The target is a nuclear transport factor 2 family protein from Dietzia.

Target sequence: MTEGSMSVTGLEHCGNSPRMAITAQILLAWAQGDDSTLASWLADDVSHTLVGSSSDTPCHGTAATLRSFRAPGPMTRLVVHGLLSHGKEAACDGTATLEDGTVVDFAHHATFTSAGKKAKVREIRTYQYRRT

Starting nanobody, numbered sequentially along the chain: DVQLVESGGGVVQPGGSLRLSCVASGYSSSRSDTGWYRQAPGKEREKVAHIFLGGYPNYADSAKGRFTISRDESKNTVYLQMNSLRPEDTAAYYCRAFDYKRSEFYWGQGTLVTVSS

A model of the two together, with the target as the first chain:
Amino acid sequence: MTEGSMSVTGLEHCGNSPRMAITAQILLAWAQGDDSTLASWLADDVSHTLVGSSSDTPCHGTAATLRSFRAPGPMTRLVVHGLLSHGKEAACDGTATLEDGTVVDFAHHATFTSAGKKAKVREIRTYQYRRT
Amino acid sequence: DVQLVESGGGVVQPGGSLRLSCVASGYSSSRSDTGWYRQAPGKEREKVAHIFLGGYPNYADSAKGRFTISRDESKNTVYLQMNSLRPEDTAAYYCRAFDYKRSEFYWGQGTLVTVSS
């Protein structure tokens, strides 16, 4: 175990559907930089967009997505405000507290390859906002 | 207190099978996600298989078609059935759980698997 301690709240109901449980695992892997878990859910042609960044070009492919779809820094606290899924789409939002005290609000919207339970992630769009 | 204890490792020949067990104590595995990870000498730890809360499995590409993860809630145990083993499967295998109620990850101490002729 190489990650520091991180508290998590707001995932207690994610067993309501397979897609919600999968989405919770993807979010936890994002928060912890767990590339092995993330890679297992990503389609070969996955893309990631960090919306509002100085570069608005999506990253394409598993390797590029793993480099861009990451927590903005080491976390001490992750609060999930909402997590929903429907069809081939899932979304979550929350607030992260980083080790340096920075607070970041985030939202992720994911589209899977299909509505099936074994579908992979094809696209992720991330919105992040550092609180001032 | 939560403990995870792995067992079932050993030495087998290529093509052989092993069944790993991860026994949880301290609360029910039905309130957690459980995964198997492995670390070969000189390599980073990597996911092998995961069983989510609700019983849905997910596999790394290296494990698909050869390994099966399952849960027996009555025994508070998660299994990894490993078939068609190859020398590159040689590693220490670790069980990891995320307990949603405590919002915390737990690791076992590991069990060794050696695949050699």
């Amino acid at each position: 175990m190489t990650e520091g301690s991180m508290s998590v709240t707001g995932l207690e109901h994610c067993g309501n559907s397979p897609r919600m449980a999968i989405t919770a695992q993807i979010l936890l892997a994002w928060a912890q930089g767990d590339d092995s878990t993330l890679a297992s859910w990503l389609a070969d042609d996955v893309s990631h967009t960090l919306v509002g960044s100085s570069s608005d070009t999506p990253c394409h492919g598993t390797a590029a997505t793993l480099r861009s779809f990451r927590a903005p820094g080491p976390m001490t606290r992750l609060v999930v405000h909402g997590l929903l899924s429907h069809g081939k789409e899932a979304a979550c939002d929350g607030t992260a507290t980083l080790e340096d005290g920075t607070v970041v609000d985030f939202a992720h919207h994911a589209t899977f390859t299909s509505a099936g339970k074994k579908a992979k992630v094809r696209e992720i769009r991330t919105y992040q906002y550092r609180r001032t | 207190d939560v403990q995870l204890v792995e067992s079932g490792g050993g030495v087998v020949q290529p093509g052989g099978s092993l069944r790993l067990s991860c026994v949880a104590s301290g609360y029910s595995s039905s309130r957690s996600d459980t995964g198997w990870y492995r670390q070969a000498p000189g390599k980073e730890r990597e996911k092998v298989a995961h069983i989510f809360l609700g019983g849905y499995p997910n596999y790394a590409d290296s494990a698909k078609g050869r390994f099966t993860i399952s849960r027996d809630e009555s025994k508070n145990t998660v299994y990894l059935q490993m078939n068609s083993l190859r020398p590159e499967d040689t590693a220490a295998y670790y069980c990891r759980a995320f307990d949603y109620k405590r919002s915390e990850f737990y690791w076992g101490q590991g069990t060794l698997v050696t695949v050699s002729s």

All structures and binding outcomes described here were predicted by computation, not measured.

The first step was F98W, in the binder's CDR3, where the phenylalanine lay against the target's V8 and L28. Computed binding stayed about level, and the starting design remained the running best. The tryptophan kept these contacts and also reached the target's L11, while the binder's H50 settled against the target's Q25. This hydrophobic patch apparently had room for a larger ring, though the added contact brought no clear benefit.

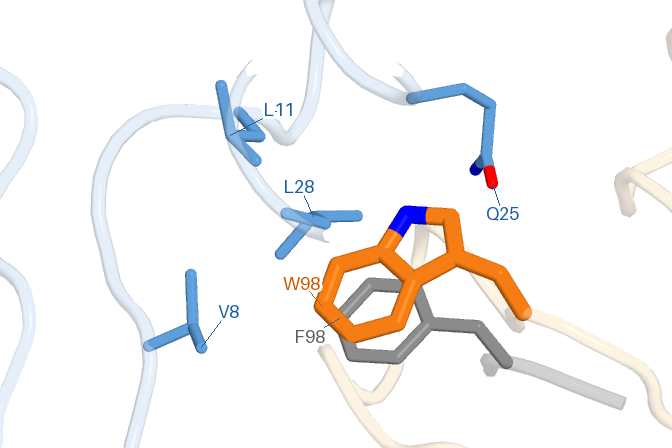
F98W near the target's V8, L11, Q25 and L28, with the old side chain in gray, the new one in orange and target residues in blue. The close-ups each come from a single predicted structure, whose polar contacts are dashed; the text follows the consensus of the predictions, so the two can differ.

The next step combined L53K in CDR2 with Y100F in CDR3. L53 had rested on the target's G15, and Y100 had only grazed its L11, E12, A24 and Q25. The pair was predicted to diminish binding and was dropped. The variant could not be placed reliably on the target, so there were no new contacts to interpret. Lysine put a charge where a nonpolar side chain had covered a glycine, and phenylalanine removed a hydroxyl; either could have been costly.

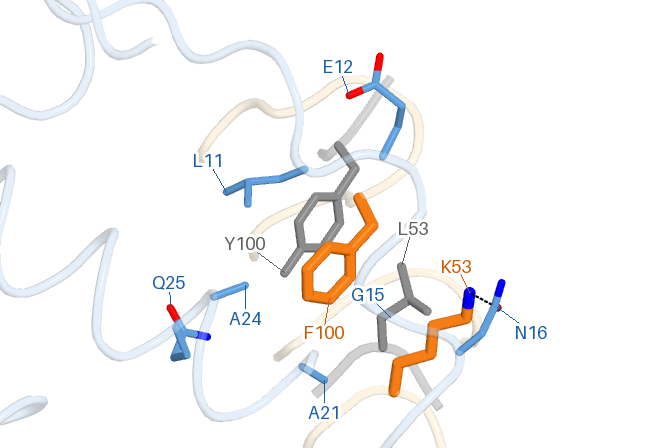
L53K/Y100F, with the target's L11, E12, G15, A24 and Q25.

In Y56H/R96Y/F105T, every mutated residue had a partner on the target. Y56 in CDR2 lay against P18 and K117, while in CDR3 R96 formed a salt bridge with D34 and F105 covered L28 and Q32. Computed binding went down sharply, leaving the starting design in place. No dependable binding geometry emerged. Losing a charge pair and trading an aromatic ring for a small polar side chain were both plausible causes, but this step could not apportion the blame.

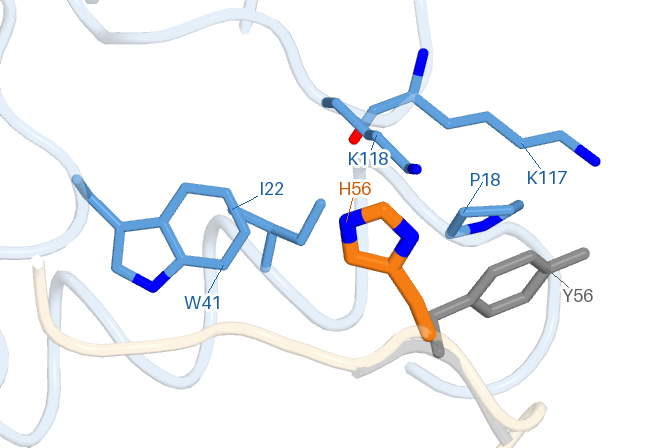
Y56H, with the variant laid onto the earlier design's pose, near the target's P18, I22, W41 and K117.

L53I then changed only the CDR2 leucine that sat on the target's G15. It was computed to be roughly neutral and was not kept. Isoleucine made the same contact. Glycine leaves the backbone exposed, and two nonpolar side chains of equal size could probably cover it about equally well.

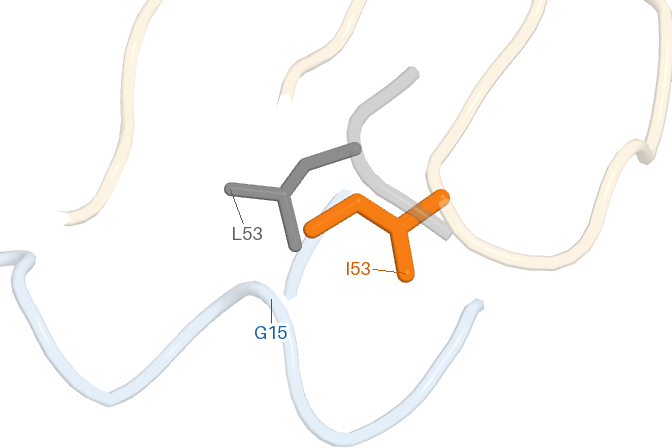
L53I beside the target's G15.

Y56F/F98W/Y100R altered the binder tyrosine next to the target's P18 and K117, the phenylalanine on V8 and L28, and the tyrosine lightly brushing L11, E12, A24 and Q25. This variant was expected to be a much weaker binder and was discarded. Its position on the target was uncertain. Since F98W had been tolerated alone, suspicion fell on the hydroxyl lost at 56, the charge introduced at 100, or the combination.

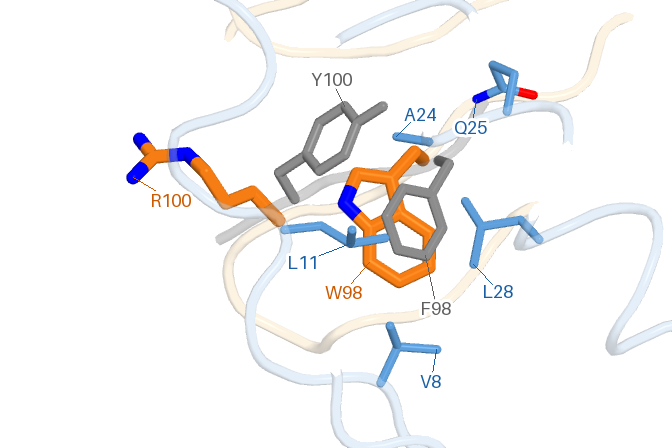
F98W/Y100R, with the variant laid onto the earlier design's pose, near the target's V8, L11, A24, Q25 and L28.

The following step tested Y56H by itself, again replacing the CDR2 tyrosine that leaned on the target's P18 and K117. The mutation was predicted to boost binding greatly, and the variant became the running best. Histidine packed against the target's W41 instead, and the surrounding contacts shifted. The binder's framework K47 gained a salt bridge to D34 and a hydrogen bond to S36, and its N58 bonded to the backbone of S36. In exchange, the binder's D33 lost its hydrogen bond to the target's Q25, K47 stopped packing on T37, and F52 left W41.

The smaller ring may have let CDR2 sit more comfortably against the helix carrying the target's S36 and W41. The result also suggested that the trouble with Y56H/R96Y/F105T had involved its CDR3 mutations.

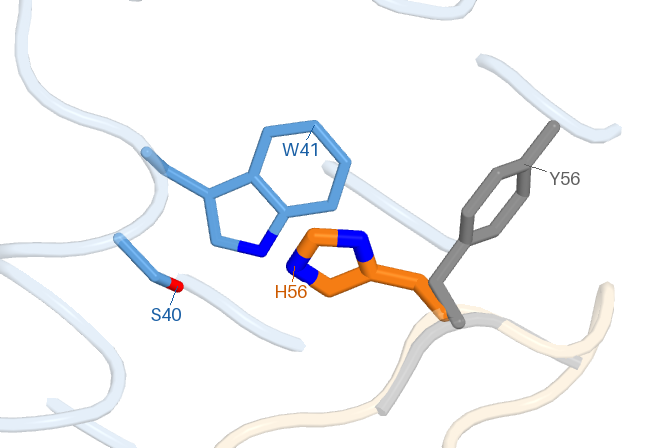
Y56H, with the old binder laid onto the new pose, beside the target's S40 and W41.

With H56 carried forward, F105I replaced the CDR3 phenylalanine, which now rested on the target's V8 and L28. It was computed to be strongly unfavorable and was rejected. No reliable complex was obtained. Isoleucine is hydrophobic too, so hydrophobicity alone seemed insufficient here. A shorter side chain, branched next to the backbone, probably could not supply the reach and flat face of the ring, a shortcoming shared by the threonine tried earlier.

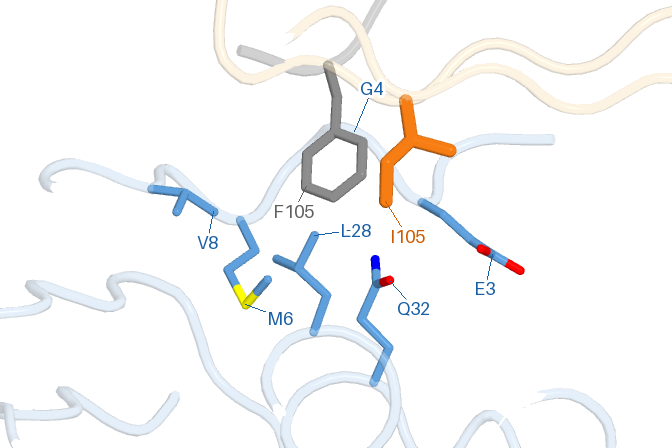
F105I among the target's M6, V8, L28 and Q32.

L53I/G54N changed neighboring CDR2 residues: the leucine on the target's G15 and a glycine with no lasting target contact. Computed binding fell steeply, so the Y56H design remained the running best. I53 still covered G15, and N54 only skimmed the target's I22, W41 and K117. These contacts did not explain the drop. L53I had been harmless in the starting design, which cast suspicion on N54 in this particular setting without isolating it.

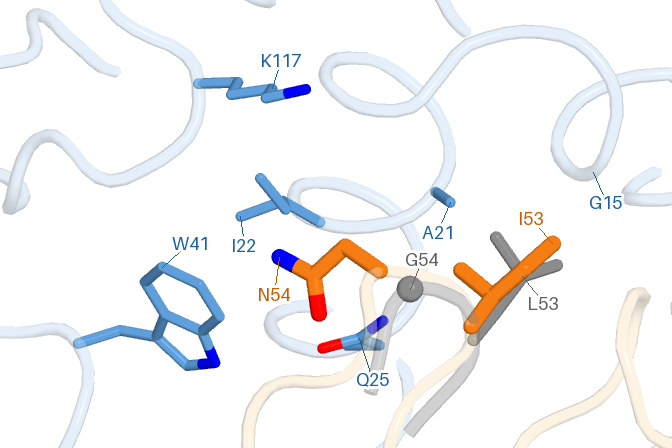
L53I/G54N, with the target's G15, I22, W41 and K117.

L53I appeared again in L53I/P57I/K101S. Besides the leucine on the target's G15, this step replaced a CDR2 proline with no regular partner and a CDR3 lysine that just reached the target's E12. The variant was expected to be a stronger binder, and all three mutations entered the running best. Contacts at the mutated positions were essentially unchanged. Nearby, the binder's H56 gained a hydrogen bond to the target's S40, while N58 lost its bond to the S36 backbone. Removing the proline may have freed the backbone to reposition H56, but no single mutation could be credited.

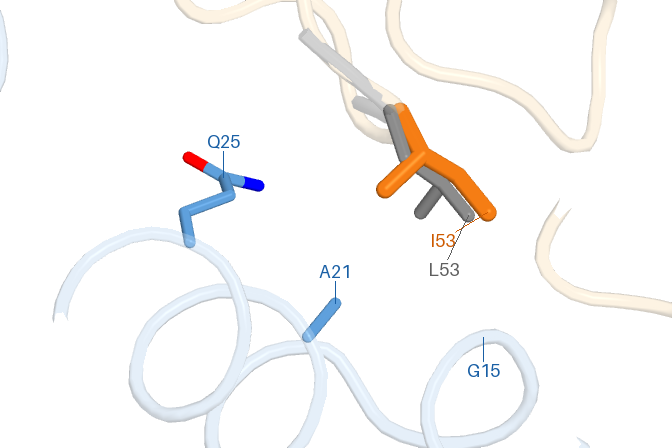
L53I near the target's G15, A21 and Q25.

F98M/F105V exchanged both CDR3 phenylalanines. By then F98 touched the target's V8, L11 and L28, and F105 touched V8, L28 and Q32. The pair was predicted to diminish binding severely and was set aside. The variant had no well-defined placement. Flexible methionine and small valine probably left the hydrophobic patch poorly covered. Valine fitted the pattern of threonine and isoleucine at 105, so the effect of methionine at 98 remained unknown.

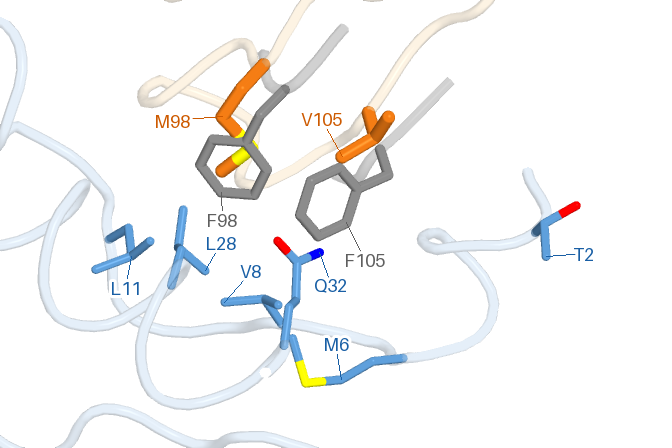
F98M/F105V, with the target's V8, L11, L28 and Q32.

S28T added a methyl group to a CDR1 residue that made no sustained contact with the target. Computed binding hardly moved, and the running best was unchanged. Threonine found no partner either, as was reasonable for a conservative change away from the interface. A hydrogen bond appeared between the binder's S103 and the backbone of the target's L11, without an evident link to the mutation.

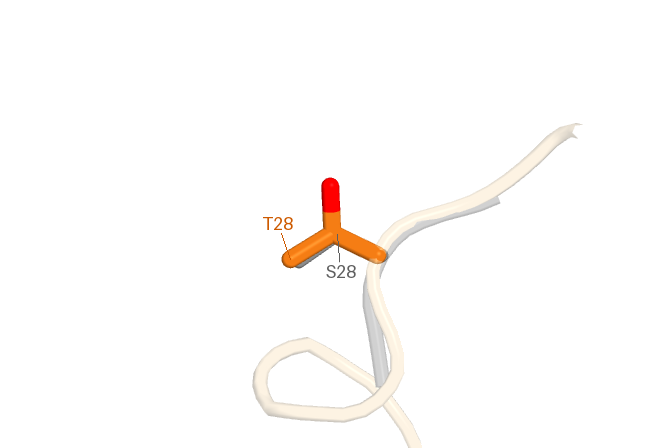
S28T, with no target residue close enough to be drawn.

E104R reversed the charge of a CDR3 residue that likewise had no stable target contact. It too was computed to be about neutral and was left behind. Arginine did not engage the target, and the same bond from S103 to the L11 backbone appeared. Although flanked by interface residues, position 104 probably faced away, where its charge mattered little.

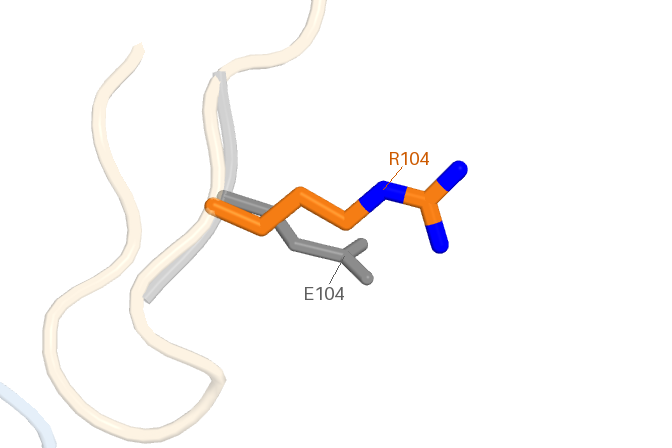
E104R, with no target residue near enough to be shown.

G54N was next tried alone, at the CDR2 glycine that lacked a steady partner, now in a loop containing I53 and I57. The variant was expected to bind about as well as the running best and was not adopted. N54 formed a hydrogen bond to the target's Q25. Elsewhere, the binder's R96 bonded to the backbone of the target's E3, and its W107 packed on G4. A new hydrogen bond may do little more than replace one to water. The contrast with L53I/G54N suggested that tolerance for asparagine depended on the surrounding sequence.

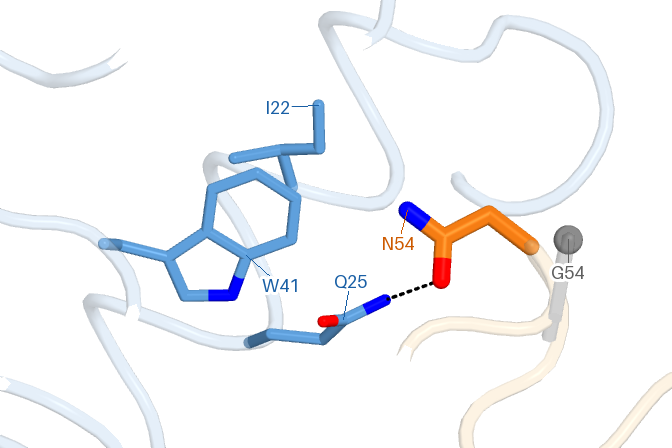
G54N near the target's I22, Q25 and W41.

G54N/D99I paired that mutation with one in CDR3; neither the glycine nor the aspartate had held a consistent target contact. Computed binding went up, and both mutations joined the running best. N54 now only brushed the target's I22, Q25 and W41, and I99 had no lasting contact. The binder's K47 packed on the target's D34, and its N58 and S103 bonded to the backbones of S36 and L11, respectively, while Y100 left A24. Because G54N alone had been neutral, the gain probably came from D99I, by itself or together with N54. Isoleucine may have helped shape CDR3 between F98 and Y100, though the contacts did not establish this.

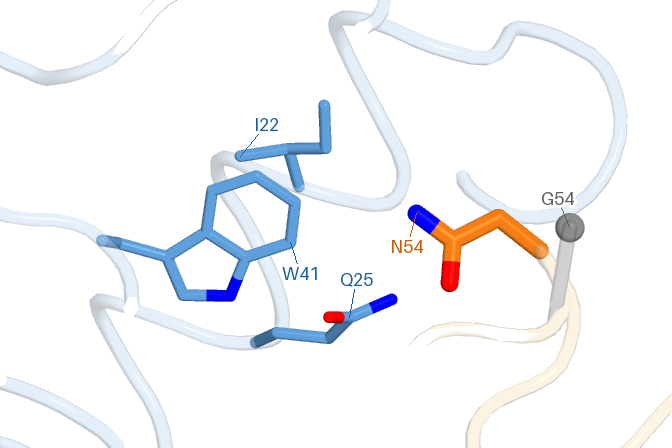
G54N, with the target's I22, Q25 and W41.

Y100S/S103L changed two residues of CDR3. Y100 by now lay on the target's C14 and G15, while S103 hydrogen-bonded to the backbone of V8, G10 and L11 and nestled against T9, L11 and E12. The pair was computed to be highly unfavorable and was not retained. No trustworthy arrangement on the target was found. Leucine has no hydroxyl and may have crowded the close fit at 103, while serine at 100 gave up a broad packing surface. The two effects could not be separated.

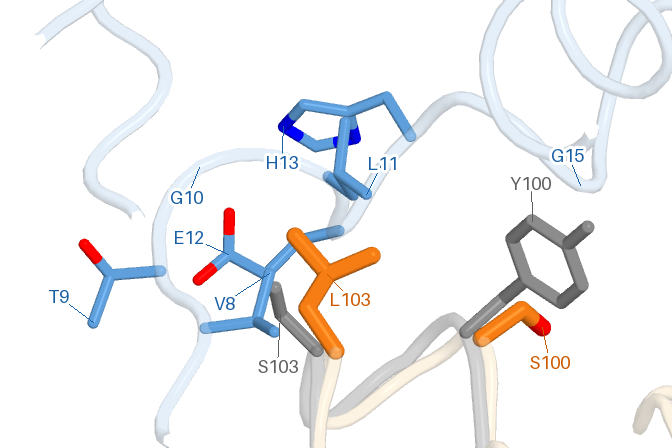
Y100S/S103L, with the variant laid onto the earlier design's pose, near the target's V8, T9, G10, L11, E12 and G15.

The overall best design carried L53I/G54N/Y56H/P57I/D99I/K101S. It was expected to be a much stronger binder than the starting nanobody, and its interface was modelled with confidence.

Final sequence: DVQLVESGGGVVQPGGSLRLSCVASGYSSSRSDTGWYRQAPGKEREKVAHIFINGHINYADSAKGRFTISRDESKNTVYLQMNSLRPEDTAAYYCRAFIYSRSEFYWGQGTLVTVSS

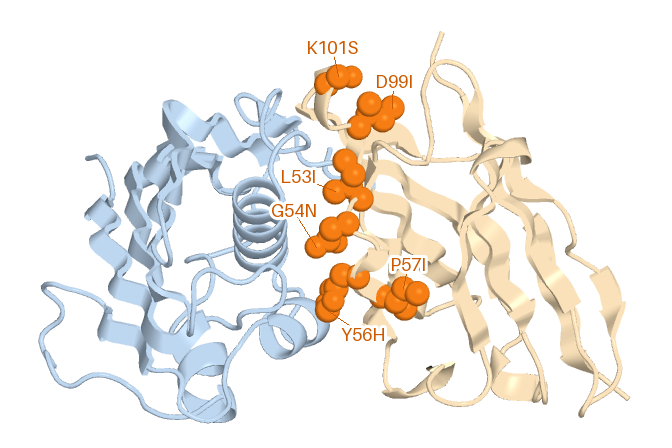
The whole final complex, with the target in pale blue, the binder in pale orange and the side chains that differ from the start as orange spheres.

For this target, the predictions favor aromatic CDR3 side chains over the hydrophobic patch formed by V8, L11 and L28. The binder's F105 had the clearest support, and position 98 accepted phenylalanine or tryptophan. Along the target's stretch from V8 to N16, they favor a small hydrogen-bonding serine at binder position 103, tyrosine at 100 and leucine or isoleucine at 53, although the evidence against alternatives came from combined mutations. The binder's R31 also bonded to the target's G15 and N16, and its R96 to Q32.

Around the target's D34 to W41, the predictions favor a compact polar ring at binder position 56, where histidine gave the only large gain from a single mutation and ended up touching S40 and W41. Beside it, the binder's K47 paired with D34, N58 bonded to S36 and T37, and F52 packed on Q25 and T37, though none of these three was varied. Binder positions 28 and 104 offered little, whereas the noncontacting 57 and 99 each took isoleucine in a favorable combination. The predictions argue most clearly against short, branched side chains at 105, and more tentatively against a positive charge at 53, loss of Y100 or R96, and bulk at 103.